# Editing a minibinder against an ArsR family regulator

The starting design was a 74-residue minibinder that laid a three-stranded sheet against its target, a bacterial ArsR family transcriptional regulator. Every structure and change in binding described here came from computation on modelled complexes, and none was measured.

Target sequence: MPTSEAVAYAELAVIDDPVVAAALLDPKRALVLSALQESGSATTVAAAIGLTRQQVNYHLRVLEAQGLAVEVGTRQRRGLTERVVRATARGYVVSPAVLGTLGADPRRMDRLSARYLIALAARVVREVAALMRAADGAGKQLPTLSLDTDLRFATPADRAAFTAELAESLRMLAAKYHDEGSPTGRWHRVLVAAYPKPPEEE

Starting design: MEEVREEIEELAEKYDSYAEIIEASYDEDGDVEIVSVYVFYRDEEDAKRAFRAIVEFLESIGVKPPVILLPLID

Predicted starting complex, target first:
Amino acid sequence: MPTSEAVAYAELAVIDDPVVAAALLDPKRALVLSALQESGSATTVAAAIGLTRQQVNYHLRVLEAQGLAVEVGTRQRRGLTERVVRATARGYVVSPAVLGTLGADPRRMDRLSARYLIALAARVVREVAALMRAADGAGKQLPTLSLDTDLRFATPADRAAFTAELAESLRMLAAKYHDEGSPTGRWHRVLVAAYPKPPEEE
Amino acid sequence: MEEVREEIEELAEKYDSYAEIIEASYDEDGDVEIVSVYVFYRDEEDAKRAFRAIVEFLESIGVKPPVILLPLID
Repeated sequence: MPTSEAVAYAELAVIDDPVVAAALLDPKRALVLSALQESGSATTVAAAIGLTRQQVNYHLRVLEAQGLAVEVGTRQRRGLTERVVRATARGYVVSPAVLGTLGADPRRMDRLSARYLIALAARVVREVAALMRAADGAGKQLPTLSLDTDLRFATPADRAAFTAELAESLRMLAAKYHDEGSPTGRWHRVLVAAYPKPPEEE
Repeated sequence: MEEVREEIEELAEKYDSYAEIIEASYDEDGDVEIVSVYVFYRDEEDAKRAFRAIVEFLESIGVKPPVILLPLID
């Protein structure tokens, strides 16, 4: 256990374990970690980010188990002893080695990309659910676009070409319609995802 | 919040990277107080530069990181 704050306060820590990297992908846990930059307790973090103390404690347990946070002391509050915890770094870089950068192992790189996709999907679920509640309370419908189709590519090269063309098409549409200077425009979140279809029987 | 997001995005793009605010917390006045930022990078040296620039910016406006840097597959 390090006793030096300099060790526990690294500017940038390298993450070379995929399990540890996966722990960073939960949006609320990442926010808990942010709240621990100058140390905190379950109570102070809960107040700062709007979670319950129980929710924060759950995230702290995961962060400490993965070496992303460490107990640095205790303090008295209202006659109770509280654990004081701090993030181990200001930033965390997921090493390319986690992605199997040792060669042409695209499945390891796809796993990190897939974890990013999972994080984006979780954000979509959370944000759309909140927007639906707000729209329902205001007597409005929530406009959305959902496109869902299955594609079968003859070769990996065809899939790569499809992906490149889709990205360019989205870039061109954004260039045509995006107006960040609009005083009355509303921001919209656009996400495009593609992944191998799961085996139906397995 | 939009100004913070735009600056973070610009700082990441300066170093051939992509940034996204994943979660944010606000103080009682509605100002951003805490953010979680993902920075997707292609090169480790660019990632370090983007990280330093983003943290420096966030600290200049009193906002707490961390920044999580993830390899980007192109």

The binder's third strand paired with a target strand, as Val67 and Leu69 made backbone hydrogen bonds to the target's Arg90, Tyr92 and Val94. Its first two strands covered the mostly helical target surface from Leu24 to Ala35, while Phe51 and Glu59 on its second helix met target Arg90. Each mutant was made from, and compared with, the working design, meaning the best one up to that point.

## The middle strand

Phenylalanine in place of the binder's Tyr38 was predicted to be harmless, with no gain, and was not kept. The tyrosine had hydrogen-bonded to the backbone of target Leu24 and Leu25. Phenylalanine lacked the hydroxyl for this but still rested against Leu25, suggesting that those bonds added little.

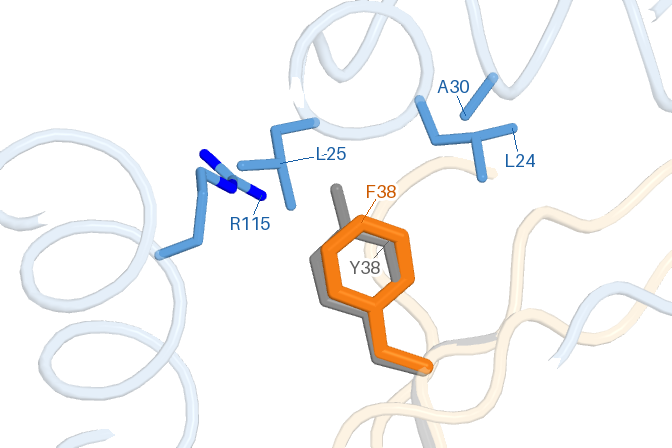
Phenylalanine (orange) in place of Tyr38 (gray), with target Leu24, Leu25, Ala30 and Arg115 in blue. These views use one predicted model apiece and draw its polar contacts as dashes; the discussion ignores those that don't recur across predictions.

With asparagine in place of Phe40, computed binding stayed about level, and phenylalanine remained. Its ring had leaned on target Tyr116, whereas asparagine found no lasting partner. Either that contact was worth little, or a new salt bridge between binder Lys64 and target Glu38 made up for it.

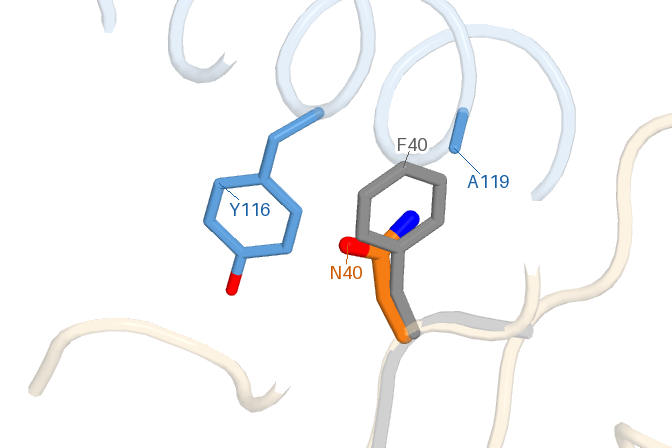
Asparagine in place of Phe40, with target Tyr116 and Ala119.

## The loops and the first strand

Threonine in place of Pro65 was predicted to be helpful and entered the working design. In the loop before the third strand, proline had only grazed target Ser34, Gln37 and Arg90. Threonine made a backbone hydrogen bond to Gln37, perhaps because removing the proline ring let the loop settle differently. Binder Val55, Pro66 and Ile73 also gained contacts with target Arg90, Tyr92 and Arg123, respectively, while binder Phe40 left target Tyr116.

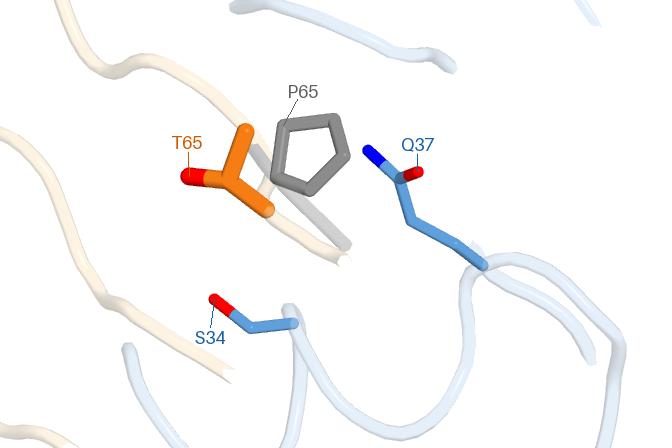
Threonine in place of Pro65, with target Ser34 and Gln37.

Valine in place of Ile22 was computed to be neutral and was set aside. The shorter first-strand side chain nearly lost touch with target Pro27, which isoleucine had pressed against. New contacts elsewhere, including binder Tyr18 with target Leu120 and Arg123, may have compensated.

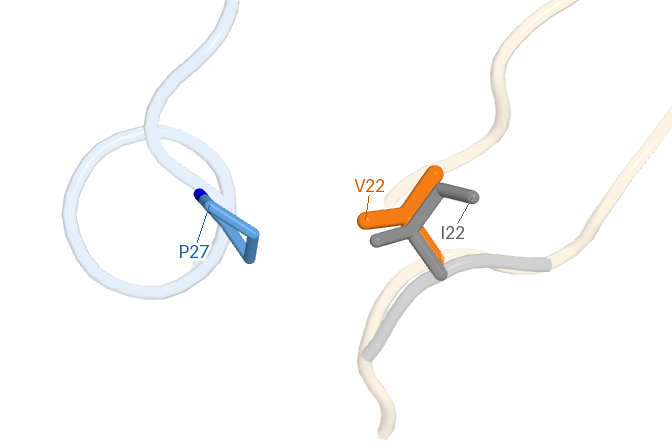
Valine in place of Ile22, with target Pro27.

Aspartate in place of Arg42, in the loop after the middle strand, was expected to hurt and was dropped. Arginine had made no consistent target contact. Aspartate formed salt bridges with target Arg123 and Arg126 but also sat near the negative charge of target Glu127, and binder Ile73 came away from Arg123. The repulsion and lost packing plausibly outweighed the new bridges.

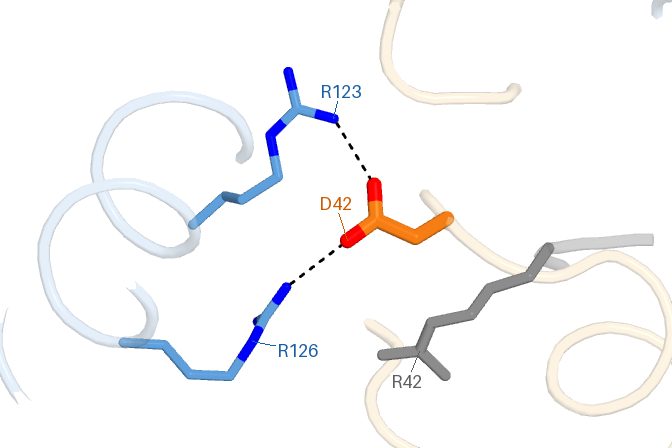
Aspartate in place of Arg42, with target Arg123 and Arg126.

## The sheet and its flanks

Glutamine in place of Tyr41 sent computed binding sharply down, so tyrosine stayed. From the middle strand, it had lain against target Val93 and Pro96 and hydrogen-bonded to the backbone of Val94. Glutamine can also form hydrogen bonds, but here it merely brushed Val93, apparently lacking the reach and broad surface of the ring.

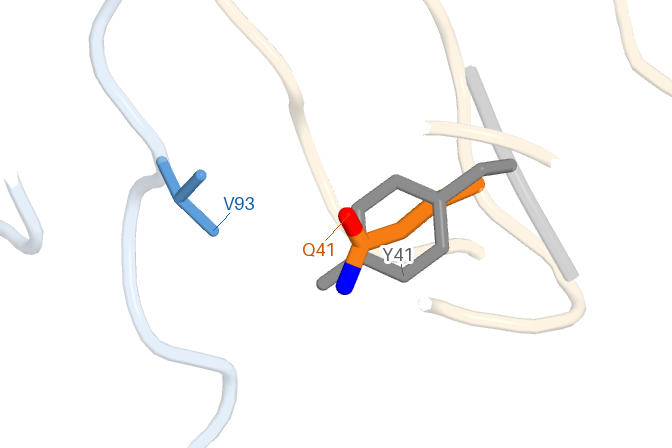
Glutamine in place of Tyr41, with target Val93.

In the binder's tail, glutamine in place of Ile73 was computed to be unfavorable and was not adopted. Isoleucine had nestled against Ala119, Leu120 and Arg123 on a target helix, with a backbone hydrogen bond to Arg126. Glutamine traded these for contact with target Leu99, suggesting that a nonpolar side chain held the tail on that helix better.

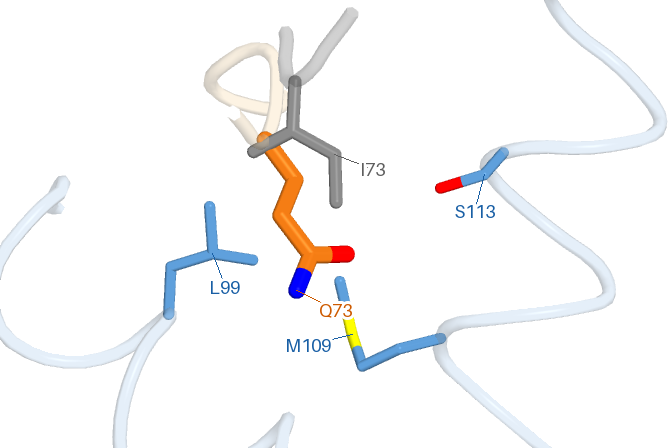
Glutamine in place of Ile73, with target Leu99, Met109 and Ser113.

The mutant with threonine in place of Ile21 was predicted to be very harmful to binding and was discarded. Neither residue had a steady target contact, so direct interactions did not explain the result. However, its first-strand neighbors Ile22 and Glu23 both lost target Pro27, and Glu23 also lost target Leu31. Isoleucine may have supported the binder's fold and so positioned the strand.

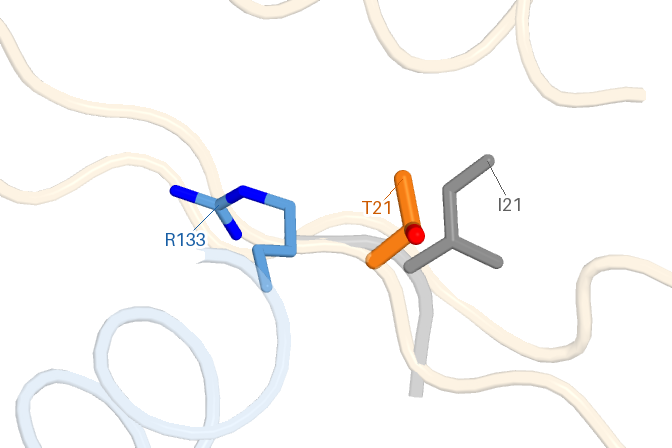
Threonine in place of Ile21, with target Arg133.

Isoleucine in place of Tyr41 was expected to hurt a great deal and was rejected. It retained neither the packing against target Val93 and Pro96 nor the bond to Val94. Hydrophobic character alone seemed insufficient when the side chain was short and branched.

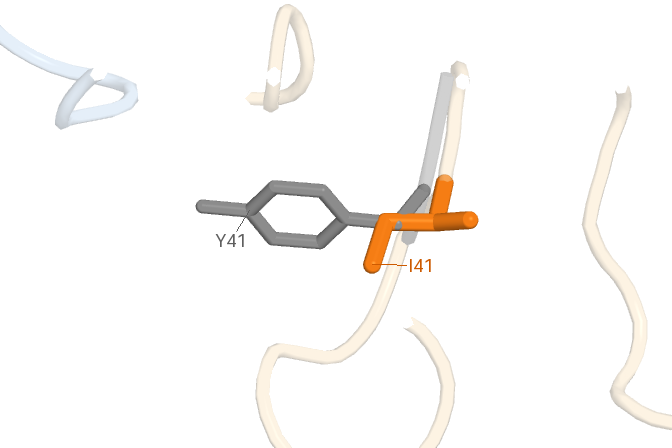
Isoleucine in place of Tyr41, with no target residue near enough to be drawn.

On the second helix, isoleucine in place of Glu44 left computed binding essentially unchanged, and the working design kept glutamate. A faint contact with target Pro96 gave way to packing against target Val93. That added nonpolar contact evidently bought little, perhaps because binder Tyr41 and Leu69 already covered Val93.

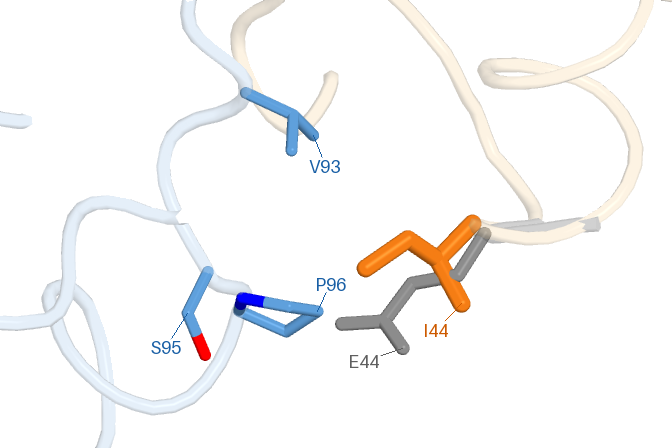
Isoleucine in place of Glu44, with target Val93, Ser95 and Pro96.

Arginine in place of Tyr41 was computed to be strongly unfavorable and went no further. Though long, arginine only skimmed target Val93 and Val94. The whole binder shifted, and its first strand lost contacts with target Pro27. Together, the substitutions here suggested that the site needed tyrosine's flat ring, its hydroxyl or both.

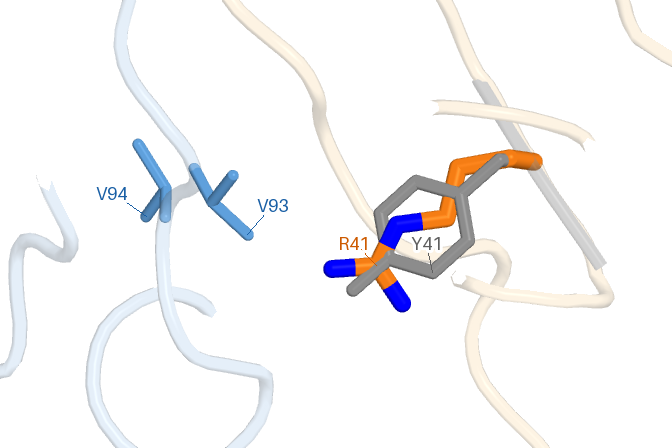
Arginine in place of Tyr41, with target Val93 and Val94.

## Around the target's Arg90

Computed binding went down with glutamine in place of Glu59, and glutamate was retained. It had formed a salt bridge from the second helix to target Arg90, which glutamine scarcely reached. Because the two side chains are similar in size and no other contacts changed, the missing charge was the likely cause.

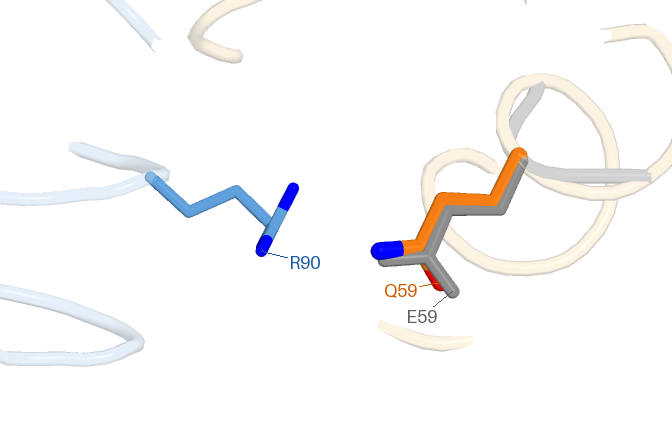
Glutamine in place of Glu59, with target Arg90.

Valine in place of Pro66 was expected to help greatly and joined Thr65 in the working design. Proline had contacted target Leu33, Ser34 and Tyr92. Valine kept those partners, added Gln37 and Arg90, and made a backbone hydrogen bond to Ser34. Its branched side chain probably fitted better between the target's helix and strand, and unlike proline it had a backbone NH to donate. Binder Lys48 also gained contact with target Leu12.

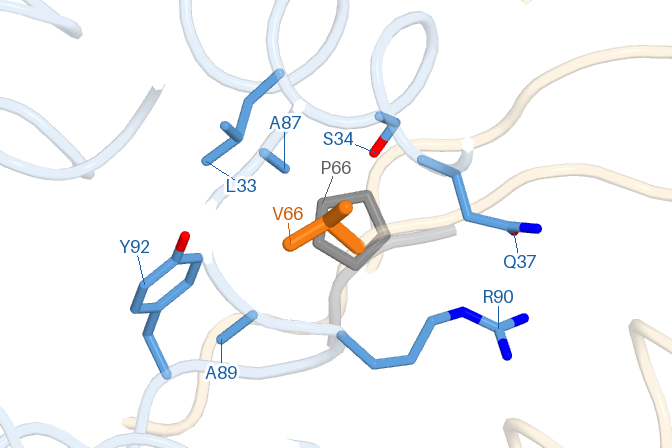
Valine in place of Pro66, with target Leu33, Ser34, Gln37, Arg90 and Tyr92 among the residues drawn.

## Across the binding face

Arginine in place of Glu20 was predicted to be harmless but no better, and was left out. By then the first-strand glutamate lay against target Ala129 and Ala130 and formed a salt bridge with Arg133. Arginine kept only the Ala130 contact. Tolerance of a charge reversal implied that this bridge mattered less than the one to target Arg90.

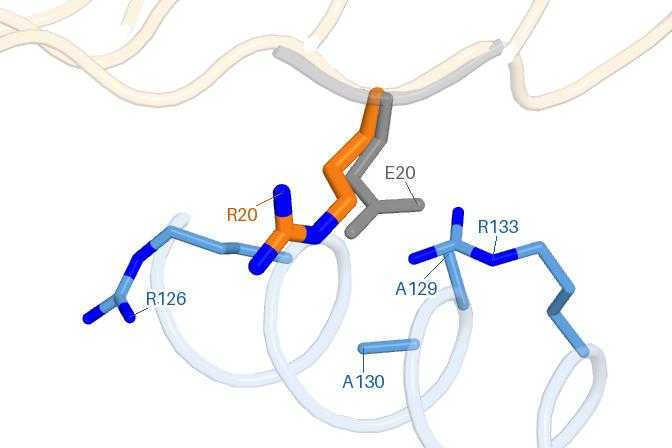
Arginine in place of Glu20, with target Arg126, Ala129, Ala130 and Arg133.

Phenylalanine in place of Tyr38, now tried alongside Thr65 and Val66, was again computed to be neutral and was not taken up. It lost the hydrogen bond to target Leu24, stayed against Leu25 and Ala30, and added Val125. As before, the ring appeared sufficient without its hydroxyl.

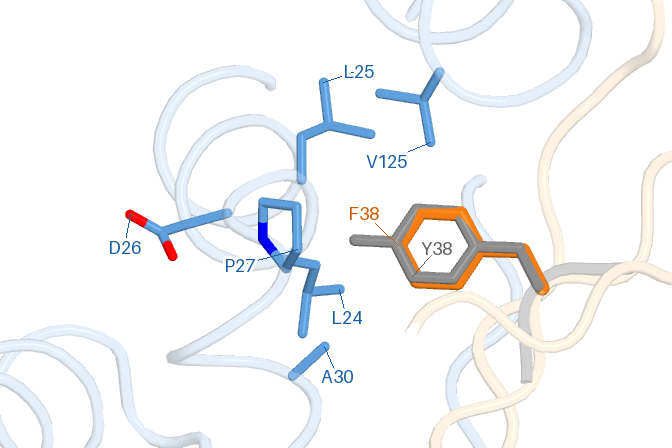
Phenylalanine in place of Tyr38, with target Leu24 through Pro27, Ala30 and Val125.

Valine in place of Ile73 was expected neither to help nor to hurt, so isoleucine stayed. Valine gave up target Ala119 but preserved the packing against Arg123 and the backbone bond to Arg126. Unlike glutamine, this smaller nonpolar residue seemed able to hold the tail in position.

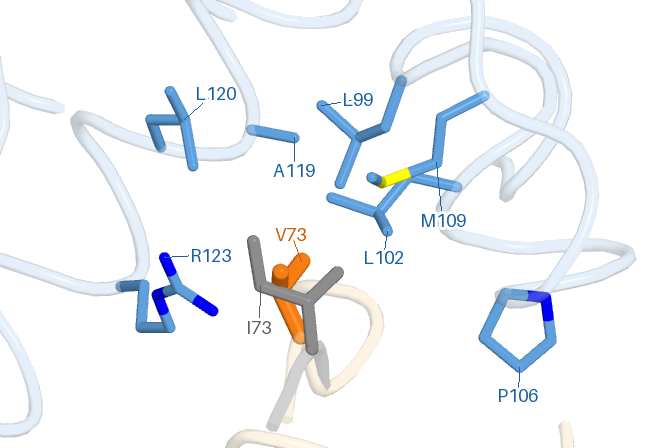
Valine in place of Ile73, with target residues including Leu99, Ala119, Leu120 and Arg123.

Isoleucine in place of Val55 hardly moved computed binding and was passed over. Both residues met target Arg90 from the second helix. With the larger one, binder Glu59 no longer packed against that arginine, so the extra bulk may simply have redistributed contact.

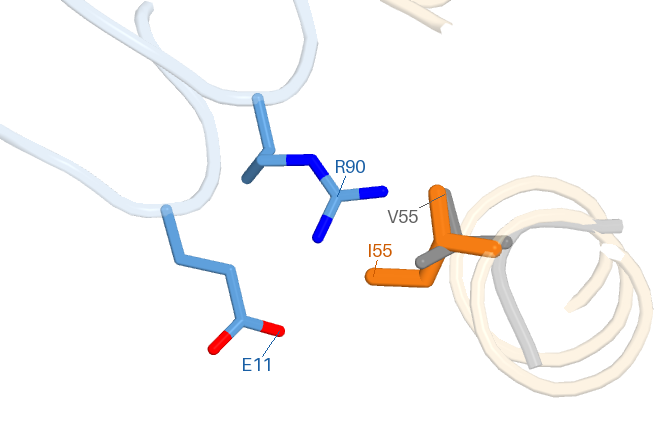
Isoleucine in place of Val55, with target Glu11 and Arg90.

Phenylalanine in place of Glu23 was predicted to make no real difference and was not carried forward. The ring covered target Pro27, Lys28 and Leu31, as glutamate had, but could not form the salt bridge to Lys28. Added nonpolar surface may have balanced the lost charge pair.

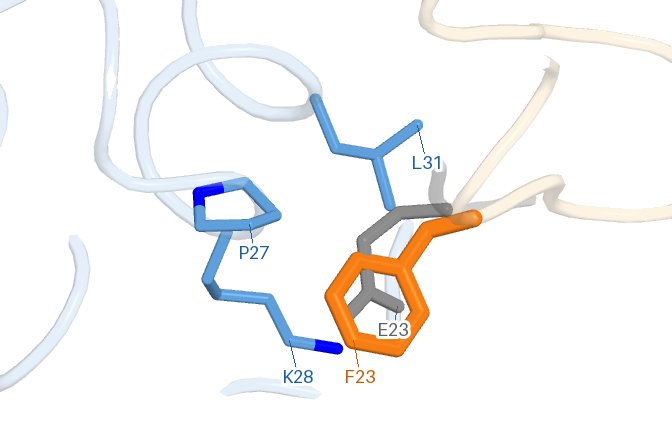
Phenylalanine in place of Glu23, with target Pro27, Lys28 and Leu31.

## The whole interface

The best design overall carried threonine in place of Pro65 and valine in place of Pro66. Its computed binding was far better than that of the starting design, and its interface was predicted with confidence.

Final design: MEEVREEIEELAEKYDSYAEIIEASYDEDGDVEIVSVYVFYRDEEDAKRAFRAIVEFLESIGVKTVVILLPLID

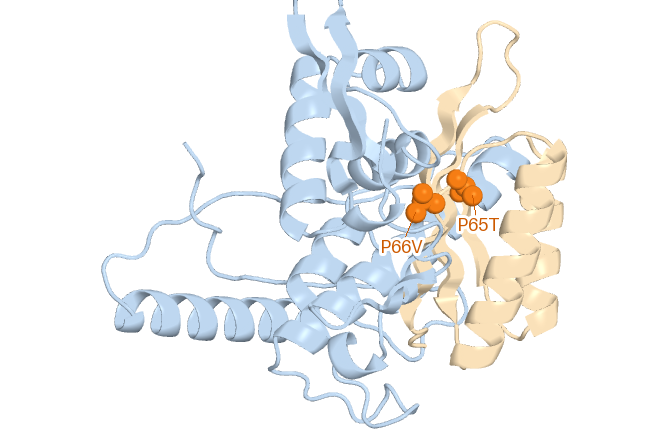
The final complex, with the target in pale blue, the binder in pale orange, and the side chains of Thr65 and Val66 as orange spheres.

Against this target, the predictions favored a binder whose third strand paired with the target's Arg90 to Val94 stretch, led in by a loop free to make backbone hydrogen bonds. That meant threonine at binder position 65 and, with the larger gain, a compact nonpolar valine at 66, rather than proline at either. They also favored tyrosine at 41 against target Val93 and Val94, a negative charge at 59 facing target Arg90, and isoleucine or valine at 73 against target Arg123. Either tyrosine or phenylalanine served at 38, and binder positions 20, 22, 23, 40, 44 and 55 tolerated the edits tried without benefit.

The predictions argued against replacing the binder's Tyr41, neutralizing Glu59, or putting polar residues in place of Ile73 or Ile21, even though Ile21 had no steady contact with the target. They also disfavored aspartate at binder position 42, where new salt bridges came with a like charge close by.